# Side-chain replacements in a minibinder against a bacterial core-binding domain

The surface covered by the binder was mostly helical, and mixed exposed aliphatic and aromatic side chains with polar and charged ones. It belonged to a bacterial core-binding (CB) domain-containing protein, and the binder was a 94-residue, three-helix miniprotein. All structures and outcomes were computed, and none was confirmed by experiment.

Target sequence: MLLSDAAKSYEADKKIEGFSAQTLNAYRIQAKLLIDYFGNININKITTLQLKNYLAESSNSLKLSSLSHRIRFLRSLFGWLHEEDIIELNPASKTKKPRVGNGFRNSLLKEKSNI

Starting binder sequence: MSERERREEFKREVEEALEKLGREVKKYAKEADEKGNEELFDKFVELFDNLDDIQAGLEGYVFSKHYKEIKELDEEMLRSTKEKLEDAVRRLRQ

Predicted structure:
Amino acid sequence: MLLSDAAKSYEADKKIEGFSAQTLNAYRIQAKLLIDYFGNININKITTLQLKNYLAESSNSLKLSSLSHRIRFLRSLFGWLHEEDIIELNPASKTKKPRVGNGFRNSLLKEKSNI
Amino acid sequence: MSERERREEFKREVEEALEKLGREVKKYAKEADEKGNEELFDKFVELFDNLDDIQAGLEGYVFSKHYKEIKELDEEMLRSTKEKLEDAVRRLRQ
């Protein structure tokens, strides 16, 4: 399965799961950036080391929140591919887990509690 | 103007818009919280997350082979976020 086909299948599954149009559009962009880096190769050729290199090269100019978003996308995509038995090994399982979402929400709640 | 320069200009315009919208969303989230409006507070948090999603997509845009599609998606996400923000603000001020 080519990376572009995997991204399309992933998007269709997450749309059925009820992901918002905004999230799906953001993930579509992340998929295009991933394809820019690797080319449209077979997904089973992507290794953990290659994903770590992608994240490391991206992180040179990324904000921390942008890097966390990219990590979440990769873990979600390859996790789904593994769960669906499309790939035997999940190359993203050893990537750094991102911070919990809602960091903005938590920041606002902490400001309120400092009264 | 070269295509690379046009892409850098678009990226700067989007980043400027994100900074401005981010400040507005923060402001209105605090107002919703002060009013005890949990529904609108949660909406403003969602809008801030949408802005973060757009920012994450801008890295690599200038050098992407898919820059036209990414630009179209960024424009749609910004437009949609602005509309939802305006609606949420109207509801906050009712």

Binder helix 1 and the early part of helix 2 covered target Phe104 to Lys112. The rest of helix 2 ran past target Ala26, Ser66 and His69, the following loop met target Asp36, and helix 3 lay along target Gln22 to Lys32. Each binder mutant was made from, and compared with, the baseline, meaning the best design up to that point.

## H66E and M77L

Binder His66, in the loop, rested against target Lys32 and hydrogen-bonded to Asp36, while binder Met77 in helix 3 covered target Gln22, Asn25 and Ala26. As a result of H66E and M77L, much predicted affinity was lost. No reliable binding arrangement emerged. Glutamate may have been repelled by target Asp36, but the two replacements were not separated.

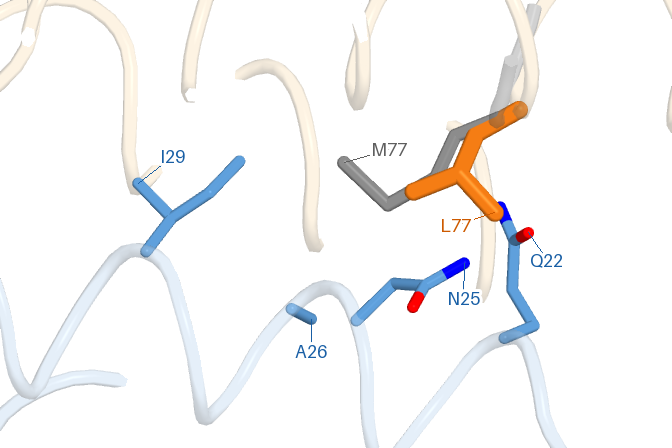
M77L overlaid on the earlier design's pose, with the old side chain gray, the new one orange, and target Gln22, Asn25, Ala26 and Ile29 blue. Only one of the repeated predictions is pictured each time, with dashes for its possible hydrogen bonds; only those that persist from model to model count as bonds in the text.

## K26Y

Binder Lys26 in helix 1 lay against target Phe104. The K26Y mutant's predicted binding fell far below the baseline's. The mutant could not be placed on the target with confidence. A rigid tyrosine ring perhaps fitted poorly where a flexible lysine had sat.

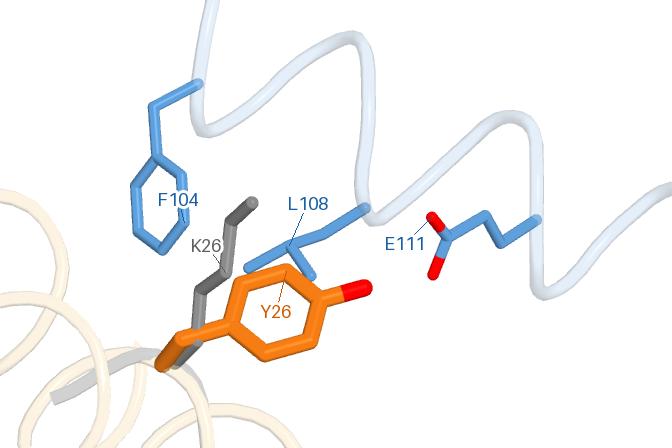
K26Y overlaid on the earlier design's pose, beside target Phe104, Leu108 and Glu111.

## D53M

Binder Asp53 in helix 2 touched target Ala26 and hydrogen-bonded to His69. In short, D53M was predicted to bind far better, and this mutant became the baseline. Methionine packed against both target residues, and binder Asp49 took over hydrogen bonding to target His69. A longer, uncharged side chain probably suited the site because burying a carboxylate beside alanine strips it of water at a high cost.

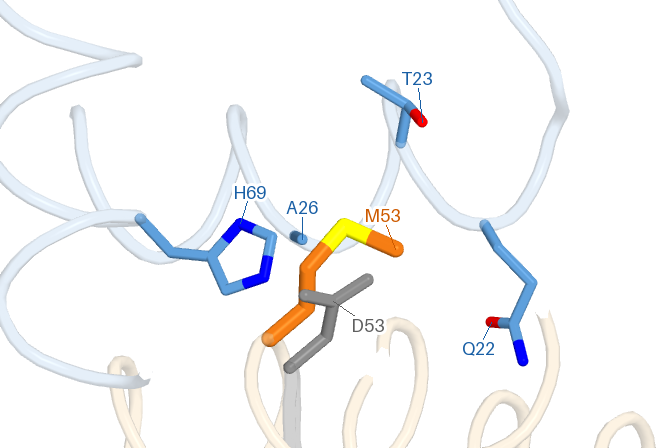
D53M with target Gln22, Thr23, Ala26 and His69.

## Y61N

Binder Tyr61 in helix 2 only grazed target Leu33. Y61N severely compromised predicted affinity, and no dependable complex was obtained. So light a contact did not explain the loss, although the ring may have supported the binder's own fold near the loop.

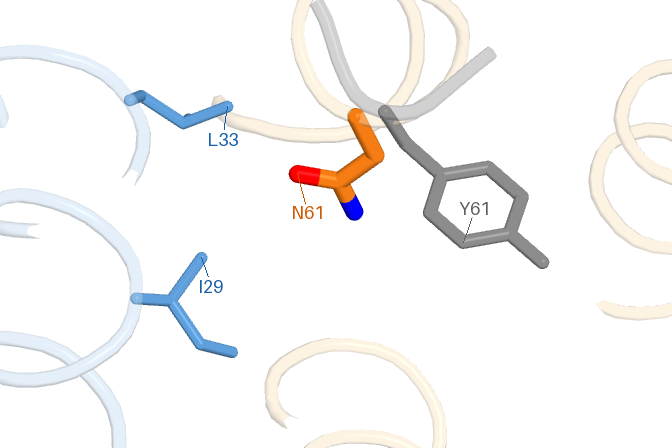
Y61N overlaid on the earlier design's pose, near target Ile29 and Leu33.

## F48N and I70K

Binder Phe48 in helix 2 contacted target Phe104, and binder Ile70 in helix 3 sat on target Ile29 and Leu33. With F48N and I70K, computed affinity dropped sharply. The binder's placement became uncertain. Two hydrophobic contacts had received polar side chains, and either or both could have been responsible.

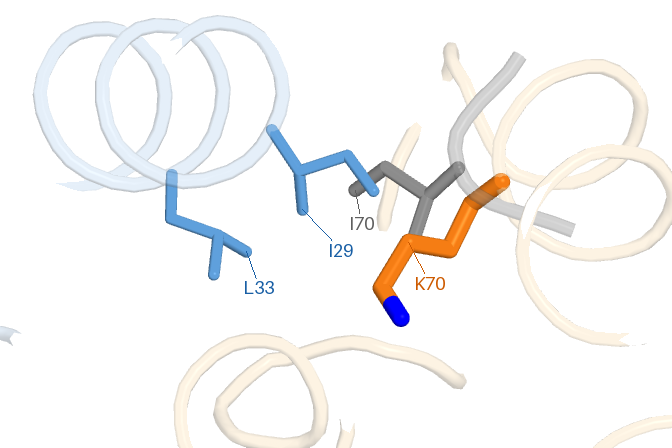
I70K with target Ile29 and Leu33.

## F44L and S80N

Binder Phe44 in helix 2 and Ser80 in helix 3 scarcely reached target Phe104 and Gln22, respectively. Predicted binding of the F44L and S80N mutant paralleled the baseline, and neither replacement was kept. Leucine remained marginal, while asparagine hydrogen-bonded to target Gln22. Elsewhere, a backbone hydrogen bond between binder Asp49 and target His69 disappeared. The new bond may simply have replaced one to water.

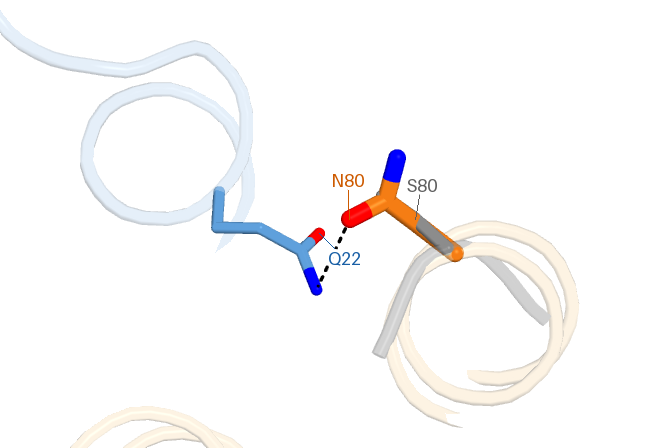
S80N beside target Gln22.

## F48H and D74L

Binder Phe48 lay on target Phe104, and binder Asp74 in helix 3 brushed target Ile29. For F48H with D74L, the prediction was better binding, and both joined D53M in the baseline. Histidine kept the contact with target Phe104, leucine packed against target Ile29, and binder Met53 additionally reached target Gln22 and Thr23. Exchanging a charge for a hydrophobic group beside isoleucine plausibly helped, though neither replacement was tested alone.

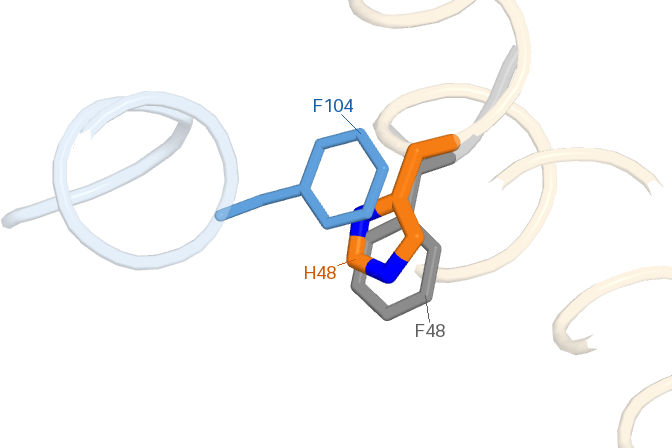
F48H beside target Phe104.

## A29S and D42T

Binder Ala29 in helix 1 lightly touched target Phe104 and Leu108, and binder Asp42 in helix 2 formed a salt bridge with target Arg105. A29S and D42T spared predicted affinity without improving it, and were not retained. Serine settled against target Phe104, whereas threonine made no lasting contact. Either the salt bridge was worth little or the serine contact offset its loss.

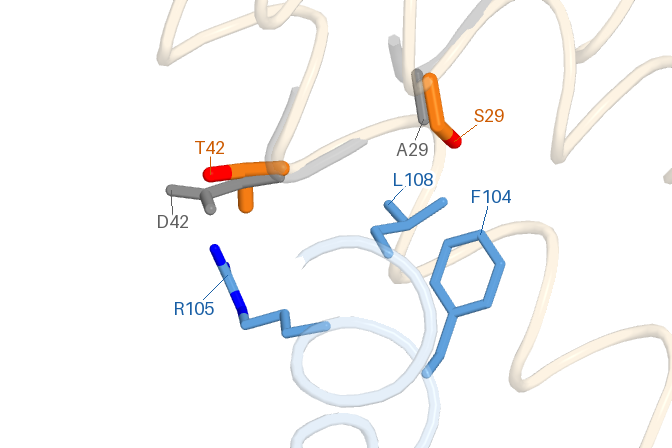
A29S and D42T with target Phe104, Arg105 and Leu108.

## A56Q and S64A

Binder Ala56 in helix 2 touched target Ser66 and made a backbone hydrogen bond to Gln30. Binder Ser64, in the loop, hydrogen-bonded to target Asp36. As a result of A56Q and S64A, predicted affinity declined.

Glutamine hydrogen-bonded to target Gln30 and also reached Ser66, His69 and Arg70, but alanine could not keep the bond to target Asp36. Binder Asp49 lost its salt bridge with target Arg72, and binder Met53 withdrew from target Gln22 and Thr23. These losses may have outweighed the added contacts.

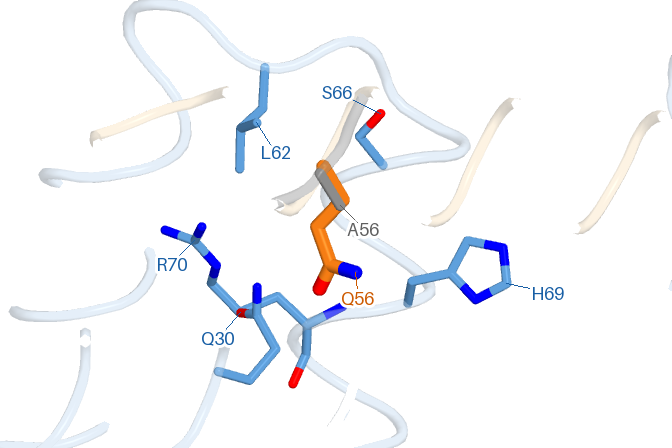
A56Q among target Gln30, Leu62, Ser66, His69 and Arg70.

## F41L and H48K

In binder helix 2, Phe41 leaned on target Arg105 and Leu108, and His48 on target Phe104. Modelled binding of the F41L and H48K mutant matched the baseline, which stayed in place. Leucine touched only target Arg105, while lysine spanned target Phe104 and Leu108. Its methylene groups probably stood in for the ring, suggesting that binder position 48 did not have to be aromatic.

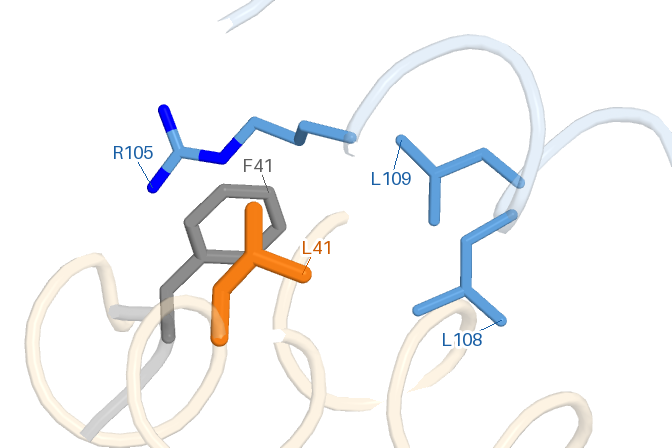
F41L with target Arg105, Leu108 and Leu109.

## F41R and A56L

Binder Phe41 covered target Arg105 and Leu108, and binder Ala56 met target Gln30 and Ser66. In brief, F41R with A56L was expected to leave binding unchanged, and the pair was not kept. Arginine still touched target Leu108 but brought a positive charge close to Arg105. Leucine spread across target Gln30, Leu62, Ser66, His69 and Arg70. Repulsion and extra packing may have cancelled, or both may have mattered little.

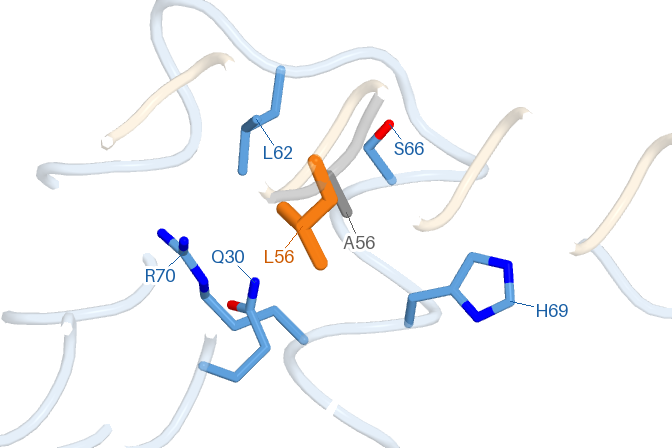
A56L among target Gln30, Leu62, Ser66, His69 and Arg70.

## D52N

Binder Asp52 in helix 2 rested on target Ser65. D52N left predicted affinity about the same and was not adopted. The similarly shaped asparagine made the same contact, so the negative charge appeared unnecessary.

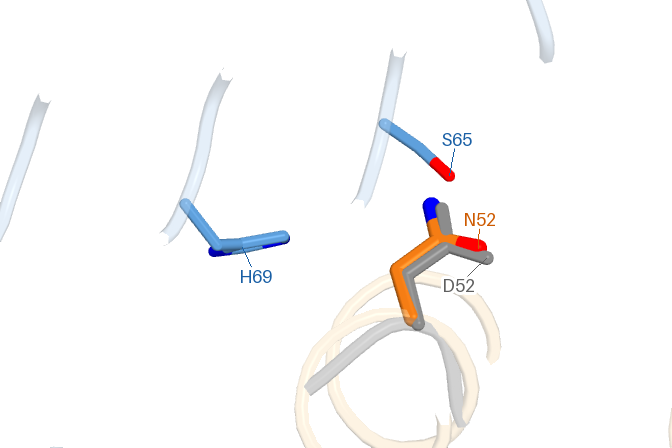
D52N with target Ser65 and His69.

## N50S and M53Q

Binder Asn50 in helix 2 touched target Gln22, and binder Met53 contacted target Gln22, Thr23, Ala26 and His69. With N50S and M53Q, computed affinity was neither gained nor lost, and the baseline stood. Serine stayed on target Gln22, while glutamine packed against target Ala26 and His69 and hydrogen-bonded to Thr23. This suggested that the earlier gain at binder position 53 came from length or loss of charge more than from hydrophobicity alone.

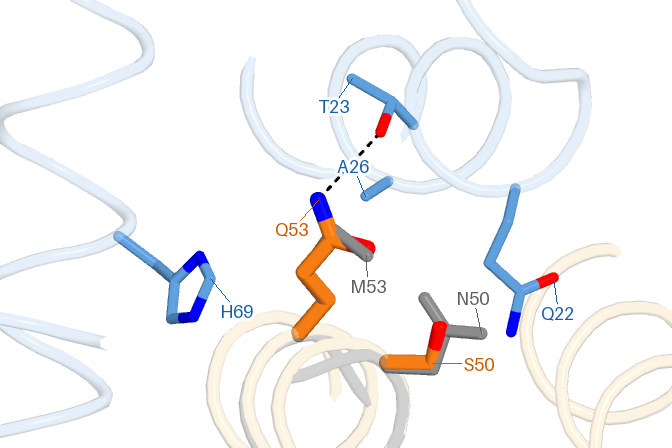
M53Q and N50S with target Gln22, Thr23, Ala26 and His69.

## A56H

Binder Ala56, adjoining target Gln30 and Ser66, was next replaced alone. The A56H mutant's predicted binding was on a par with the baseline, and it was not carried forward. Histidine hydrogen-bonded to target Ser66 and touched Ser65 and His69, but binder Asp49 lost its bonds to target His69 and Arg72. The larger side chain seemed to trade one set of contacts for another.

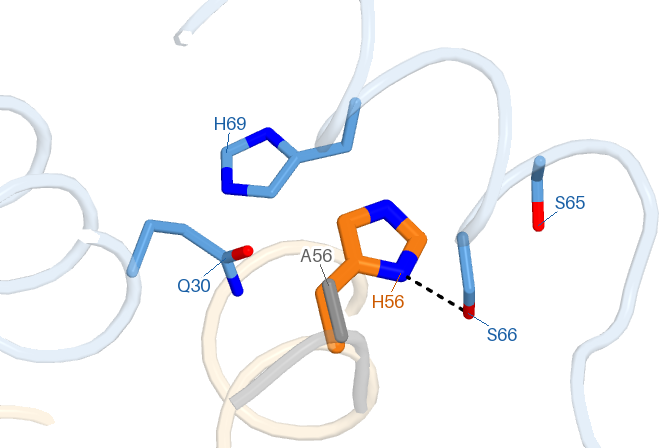
A56H with target Gln30, Ser65, Ser66 and His69.

## D33A

Binder Asp33 in helix 1 formed a salt bridge with target Lys112. For D33A, the prediction was essentially no change in binding, and the baseline remained. Alanine hardly reached the lysine. The bridge probably contributed little, as is common for ion pairs at the watery edge of an interface.

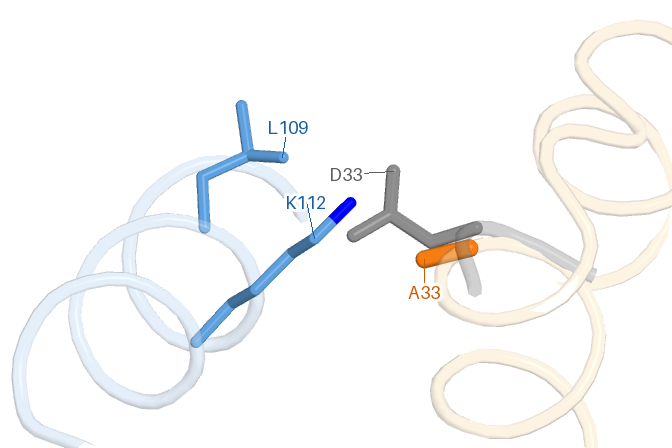
D33A near target Leu109 and Lys112.

## S80K

Binder Ser80 made only glancing contact with target Gln22. S80K preserved predicted affinity without raising it and was not kept. Lysine was just as peripheral, which, together with the asparagine mutant, suggested a permissive position.

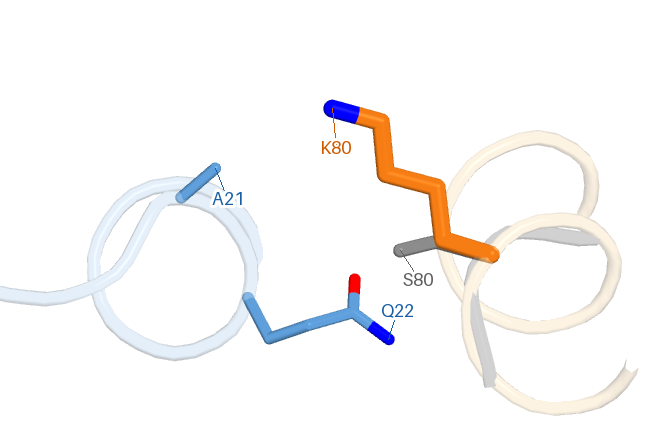
S80K near target Ala21 and Gln22.

## The design carrying F48H, D53M and D74L

The best design of the series combined F48H, D53M and D74L. It was predicted to bind far better than the starting design, and its interface was modelled with confidence.

Final binder sequence: MSERERREEFKREVEEALEKLGREVKKYAKEADEKGNEELFDKFVELHDNLDMIQAGLEGYVFSKHYKEIKELLEEMLRSTKEKLEDAVRRLRQ

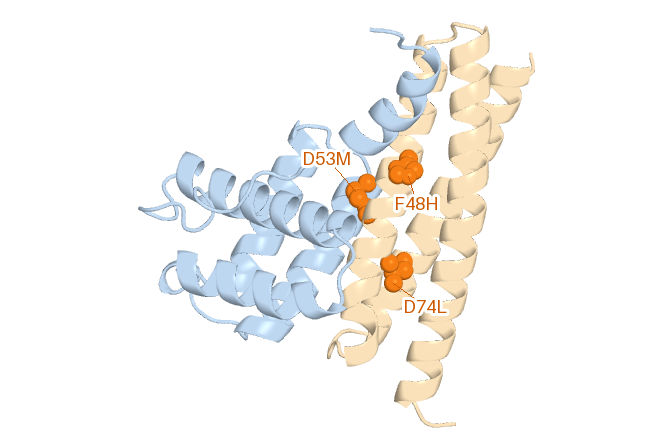
The whole final complex, with the target pale blue, the binder pale orange, and the side chains changed by F48H, D53M and D74L as orange spheres.

The predictions most clearly favored a long, uncharged side chain at binder position 53, facing target Ala26 and His69. Methionine far surpassed aspartate, and glutamine did about as well as methionine in a double mutant. Along helix 3, the favored design placed hydrophobic Ile70, Leu73 and Leu74 around target Ile29, and binder Met77 over target Ala26. Its loop offered hydrogen bonds from Ser64, His66 and the Lys65 backbone to target Asp36. The patch around target Phe104 and Leu108 was covered by binder Lys26, Phe41, Val45 and position 48, where either a ring or a lysine chain maintained packing.

The predictions disfavored tyrosine at binder position 26 and asparagine in place of Tyr61. They also disfavored mutants that put lysine against target Ile29 and Leu33, placed an acid beside target Asp36, or removed a hydrogen bond to it, although each carried a second replacement. Binder positions 33, 52 and 80 tolerated the changes tried, and none of the mutants with a larger residue at position 56 improved predicted binding. Overall, the predictions favored uncharged packing around target Ala26 and Ile29, with the loop's hydrogen bonds intact, over additional polar contacts at the rim.